# Reshaping a minibinder against 8-oxo-dGTP diphosphatase

The target, 8-oxo-dGTP diphosphatase: MIDHRLVAGLFRAGDGVLLCHRRSDRRWYPDVWDLPGGHVDDGENPRRALVRELREELGVHVDVPTEGPDTVIRDRDARIELSIWLIDSWRGEIANVAPDEHDDIRWFAAGDIASLSLAHPRYPELLRRALGDVL

The starting minibinder: MNEELKELFKEARKESGSGMGAYLAIKEISEYISKNDLSEEEYSKLSEAQQVLYKQVKAGEITSEQISKFFKAQKKEN

Every structure and every change in binding described here was predicted, and none was measured.

## The first two helices and the flanking fifth

Round 1 made two swaps, G19D+A25F, and predicted binding was far weaker. Binder G19 had grazed the target's H4, L6, G38 and H39, while binder A25 had rested against target W28. The variant could not be placed reliably. Either larger side chain may have run out of room, but we could not tell which. The starting design remained the template, the best design so far and the base for each new round.

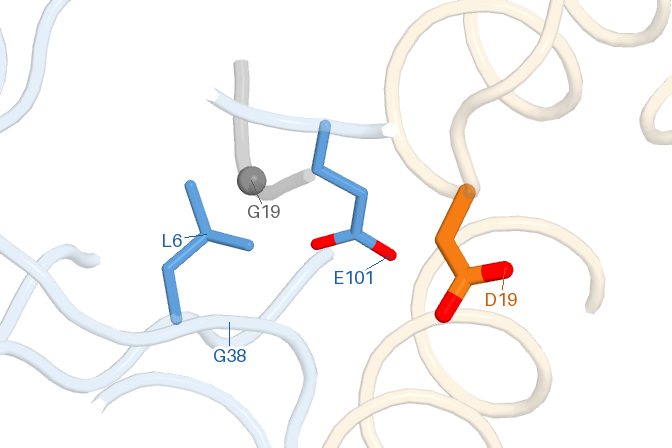
G19D, laid onto the earlier pose, with the old residue in gray, the new one in orange and target L6, G38 and E101 in blue. Each close-up shows one of several predicted models, with close polar atoms joined by dashes; the text goes by what most predictions agree on, which may be fewer bonds.

Round 2 tried E15D, which the calculation disfavored. This loop glutamate had formed a salt bridge with target R22 and leaned on target W28. Aspartate kept the bridge but lost the tryptophan, so the extra methylene probably mattered.

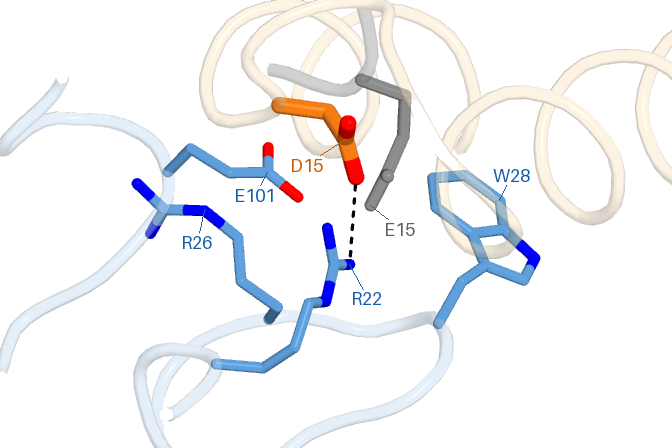
E15D beside target R22, R26, W28 and E101.

In round 3, E65K left predicted binding about the same. The glutamate, on the binder's fifth helix, had sat close to the equally negative target D42. Lysine kept the contact and removed the like-charge pairing, which evidently had cost little.

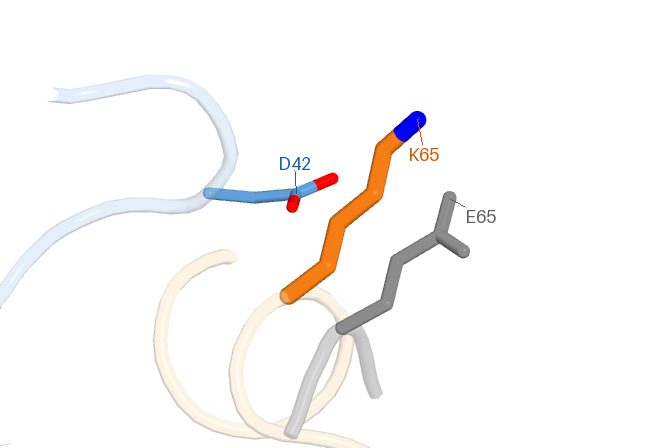
E65K next to target D42.

Round 4, L8E+I67D, was strongly disfavored by the calculation. Binder L8 had lain against target R27, and binder I67 against target H4. With acids at both positions, no dependable pose emerged. Burying charge may have been costly, though neither swap was tested alone.

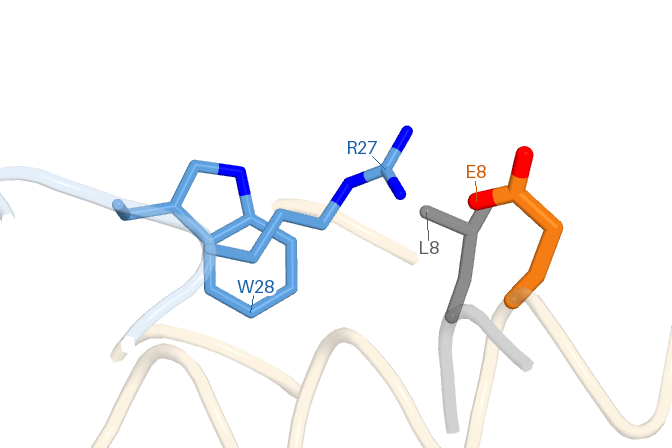
L8E, laid onto the earlier pose, near target R27 and W28.

## The second helix and the loop before it

Round 5 brought Y23A+L24A, and predicted binding was far stronger. The binder's tyrosine had touched target H4, A78 and I80; alanine kept only H4. Binder A24 still reached target W28 and Y29, as leucine had. Meanwhile binder M20 gained contacts with target A119 and H120. Trimming the helix plausibly let the methionine settle further in, although the credit belonged to the pair. This became the template.

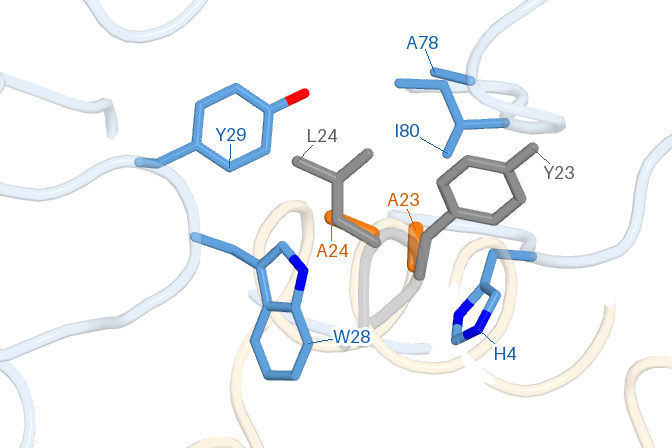
Y23A+L24A with target H4, W28, Y29, A78 and I80.

Round 6 combined E11D+G19Y+E28Q, and the calculation strongly disfavored it. Binder D11 added a salt bridge to target R27, while binder Q28 lost its own. Where glycine had hardly touched anything, Y19 pressed against a broad target patch including L6, I73, I80 and H120. The pose shifted, parting binder M20 from target I80 and binder A23 from target H4. The tyrosine may have won its contacts by levering the binder out of place.

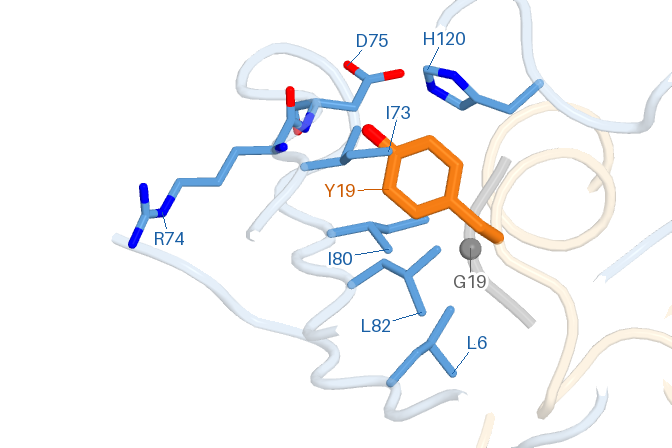
G19Y, with the old binder laid onto the new pose, among target L6, I73, D75, I80, L82 and H120.

With S18D in round 7, predicted binding was essentially unchanged. The loop serine had only brushed target H39 and E101. Aspartate sat near the target's acidic E53, E57 and E101, and the contacts did not explain why this carried no clear penalty. The template kept serine.

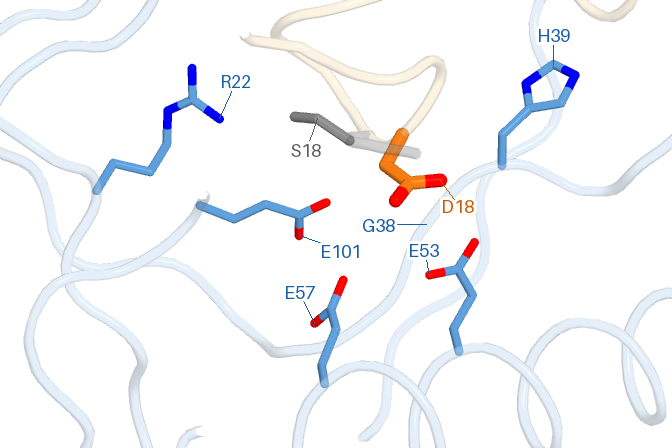
S18D near target R22, H39, E53, E57 and E101.

## Around target H4 and the loop bearing W28

Round 8 tested I67S, and the calculation favored it. Isoleucine had rested on target H4, which serine scarcely reached. The gains appeared in the binder's loop: S18 formed hydrogen bonds to target E53 and the backbone of target H39, and the G19 backbone also bonded to H39. Less bulk on the fifth helix seemingly let that loop sit closer. S67 joined the template.

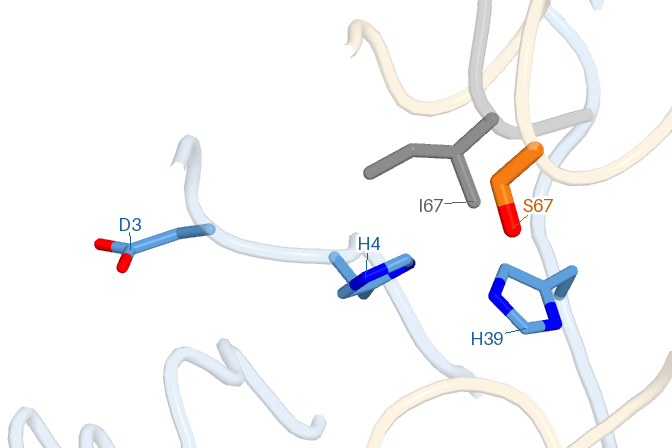
I67S with target D3, H4 and H39.

In round 9, E28G+S67Y made predicted binding weaker. Glycine gave up binder E28's salt bridge to target R27 and its hydrogen bond to target W28. Tyrosine put bulk back against target H4, and binder K14, S16 and S18 each lost a hydrogen bond. The missing glutamate, the renewed crowding or both could have been responsible.

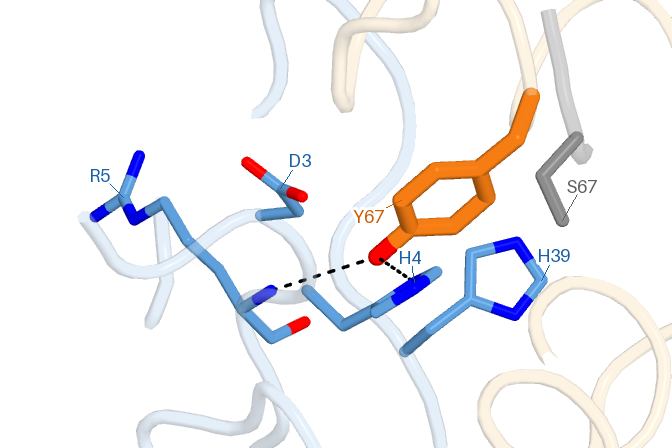
S67Y beside target D3, H4, R5 and H39.

Round 10 changed one residue, K14G, and predicted binding was much weaker. This first-helix lysine had lain along target R26, bonded to it through its own backbone, and also hydrogen-bonded to the backbone of target D25. With glycine, the binder found no trustworthy placement. Glycine both removes a side chain and loosens a helix, and either effect could have undone this anchor.

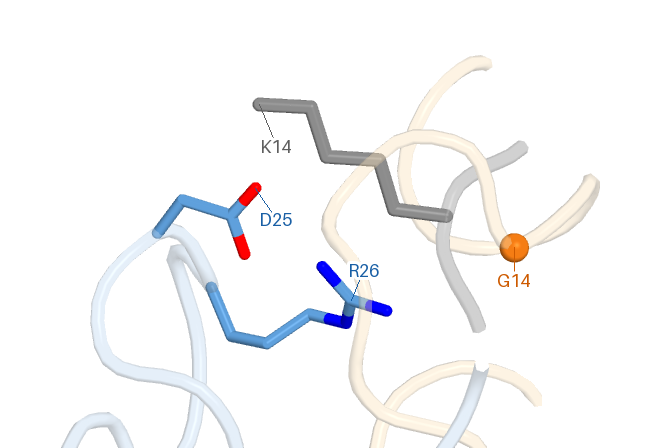
K14G, laid onto the earlier pose, by target D25 and R26.

Round 11, E15N+E65L+S67T, was heavily disfavored by the calculation. Binder N15 reduced the salt bridge with target R22 to a hydrogen bond, and binder L65 still touched target D42. Threonine engaged target H4 and H39 more closely than serine had, while binder K14, S16 and S18 lost the same bonds as in round 9. Both rounds had enlarged position 67, a suggestive link, but the charge lost at 15 was another suspect.

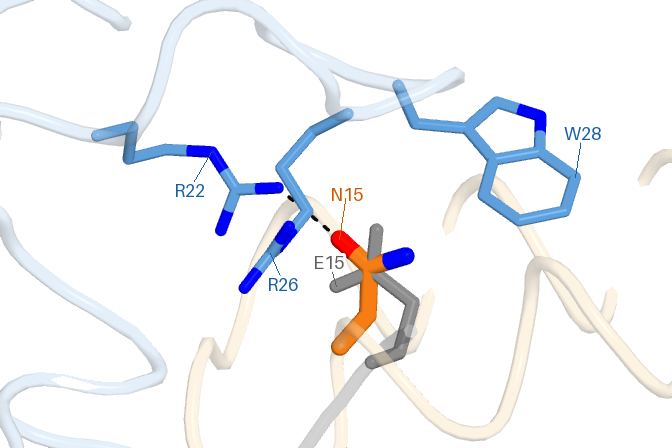
E15N with target R22, R26 and W28.

## From target R79 to the patch around Y29

Round 12 introduced A22G+K27N+I62L, and predicted binding was stronger. Binder K27 had simply leaned on target R79. Asparagine kept that contact and added hydrogen bonds to the target's H4, R79 and A78 backbone. Binder position 22 still only skimmed target H39, and binder L62 made no lasting contact. Elsewhere, binder M20 reached target Y123 and the binder's A23 backbone bonded to target H4, although some loop bonds to target H39 went. N27 looked the likeliest contributor, but it was never isolated. All three swaps entered the template.

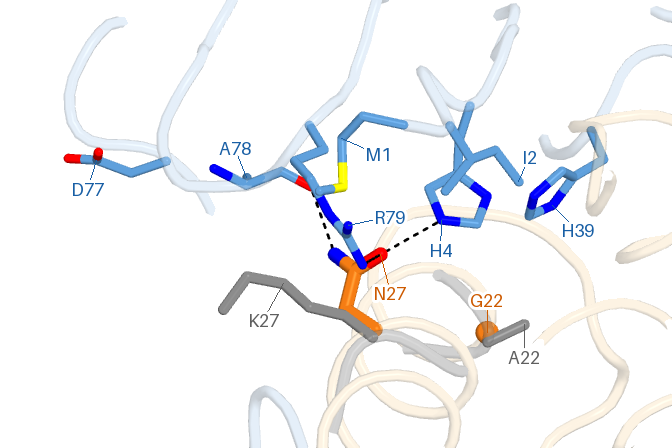
K27N+A22G with target H4, H39, D77, A78 and R79.

The calculation's verdict on round 13, M20L+I26T+S64P, was weaker predicted binding. Binder L20 held target Y29 and A119 but lost I80, H120 and Y123. Binder T26 touched target H4, as isoleucine had. Proline at 64 moved toward target I2 and gave up serine's hydrogen bond to the backbone of target R5, and binder E65 lost its salt bridge to that arginine.

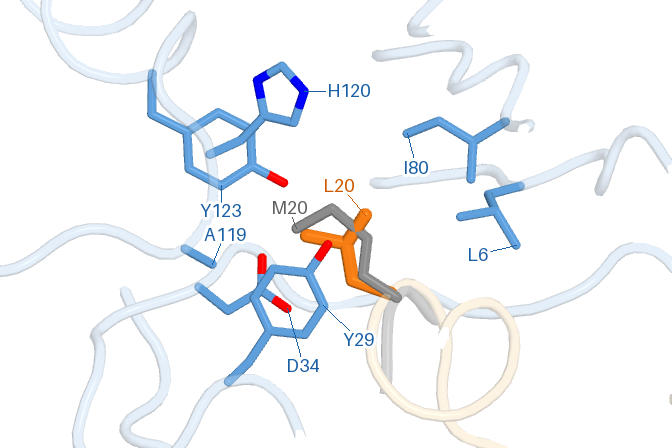
M20L in the round 13 variant, among target Y29, I80, A119, H120 and Y123.

Round 14 took M20L alone, and predicted binding held about level. Leucine touched target Y29, I80 and A119, though not H120 or Y123. The shorter reach was therefore tolerated, which suggested that the previous loss came from I26T, S64P or the combination. Methionine stayed in the template.

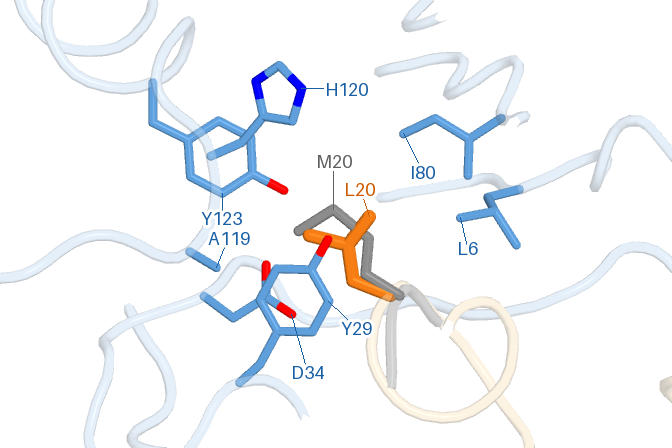
M20L alone, among target Y29, I80, A119, H120 and Y123.

## Along target H39 to D42, and beside R22

In round 15, S68A was neither favored nor disfavored. Alanine dropped the binder's hydrogen bond from this position to target D41, while the backbone of binder N27 gained one to target R79. The serine's bond seemed dispensable, or was compensated. The swap was not kept.

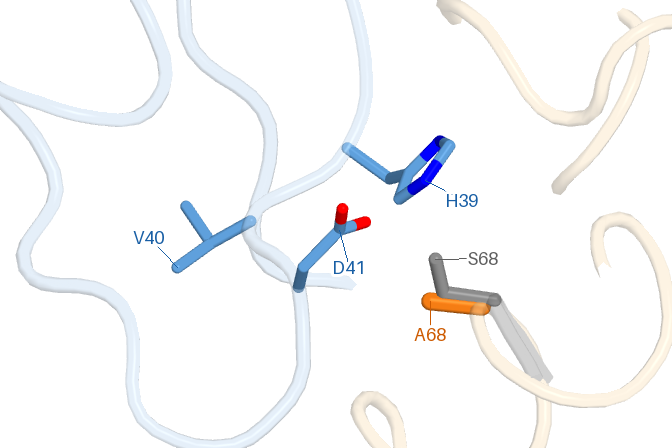
S68A next to target H39, V40 and D41.

Round 16 paired G22V+E65K, and the calculation disfavored it. Valine pressed on target H39, which glycine had hardly met, and binder G17 lost its backbone bond to that histidine. Lysine stayed on target D42 but forfeited the salt bridge to target R5. E65K had been neutral in round 3, which hinted at crowding by the valine. That earlier template lacked the bridge, however, so the comparison was imperfect.

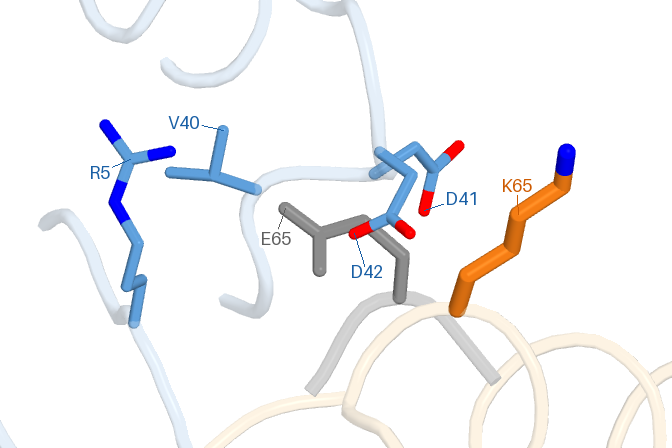
E65K with target R5, V40, D41 and D42.

Round 17, G21N, made little difference to predicted binding. Glycine had sat loosely near target R22, W28 and Y29. Asparagine lay against R22 and hydrogen-bonded to target E101, but binder A23 lost its backbone bond to target H4. Gains and losses may have cancelled, and the template stood.

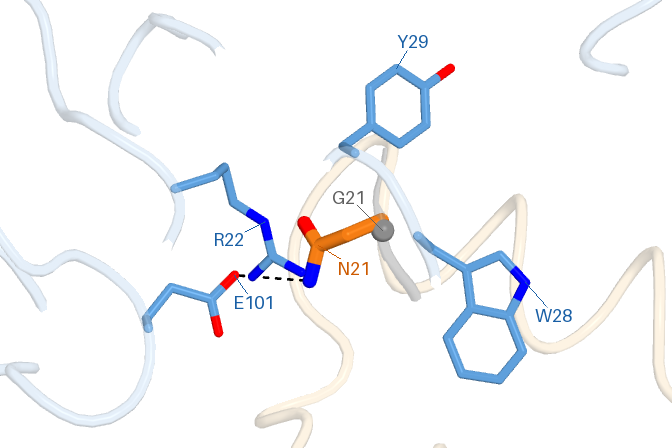
G21N among target R22, W28, Y29 and E101.

After S64M in round 18, predicted binding was much as before. Methionine lay against target I2 and H4, without serine's bond to the target's R5 backbone. The salt bridges from binder E65 to target R5 and binder K69 to target D42 also disappeared. Either the new packing made up for them or they were worth little. Serine was retained.

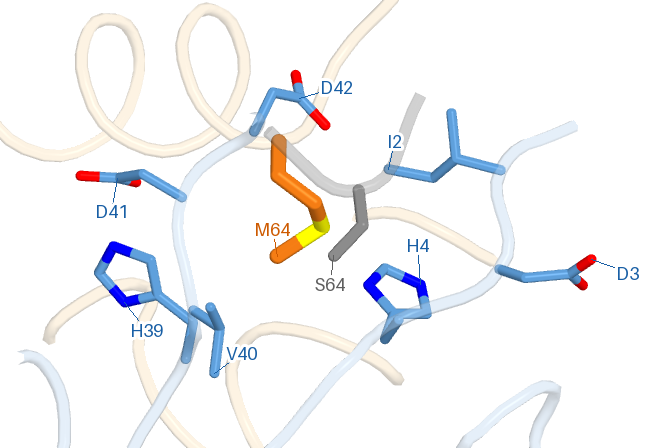
S64M near target I2, D3, H4, H39 and D42.

Round 19 tried S68A+F71M, and the calculation showed no real preference. Alanine traded the hydrogen bond with target D41 for contact with target H39. Binder position 71 had no persistent partner on the target with either side chain. Neither swap was carried forward.

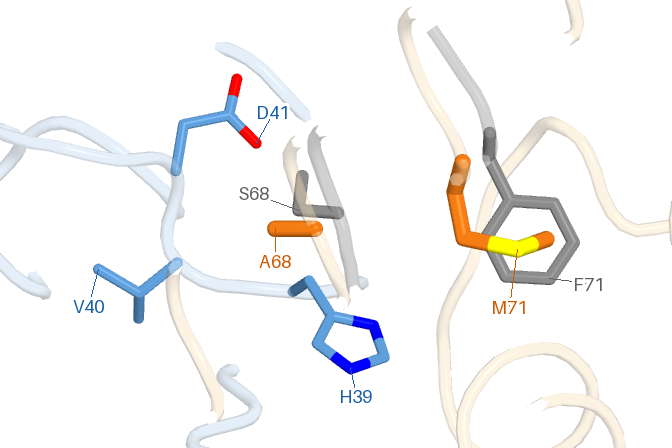
S68A+F71M with target H39, V40 and D41.

## The interface as a whole

The best design was the template from round 12, carrying A22G+Y23A+L24A+K27N+I62L+I67S. Its predicted binding was far stronger than that of the start, and its interface was modelled with confidence.

Its sequence: MNEELKELFKEARKESGSGMGGAAAINEISEYISKNDLSEEEYSKLSEAQQVLYKQVKAGELTSEQSSKFFKAQKKEN

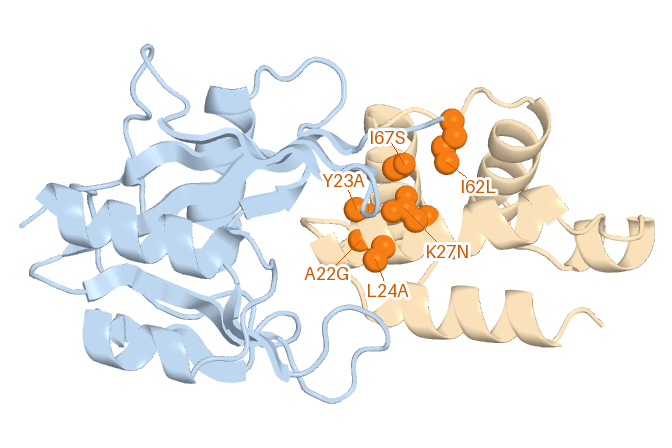
The whole final complex, with the target in pale blue, the binder in pale orange and side chains that differ from the start as orange spheres.

So what did this target want from a binder? First, the predictions favored a firm hold on its stretch from R22 to Y29. That meant lysine at binder position 14 against target D25 and R26, and glutamate at 15, long enough to reach both target R22 and W28. Single swaps supported both choices. Binder L8, E11 and E28 completed the grip around target R27 and W28, though they were only changed alongside other positions.

Second, they favored a low profile on the binder's second helix, with alanines at 23 and 24. Position 20 suited a hydrophobic side chain, methionine or leucine, reaching target Y29, I80 and A119. Asparagine at 27, part of a favored combination, linked target H4 to A78 and R79. On the fifth helix, a small serine at 67 was preferred over isoleucine beside target H4, while individual polar contacts from 64, 65 and 68 appeared negotiable.

The predictions argued against shortening binder E15 or stripping K14 to glycine. With less certainty, because the swaps came in groups, they also argued against adding bulk at binder positions 19, 22, 25 or 67, placing acids at 8 and 67, or removing the charge at 28. Extra contacts at the swapped residue were a poor guide: every favored round made a side chain smaller, and other parts of the binder gained contacts as it did.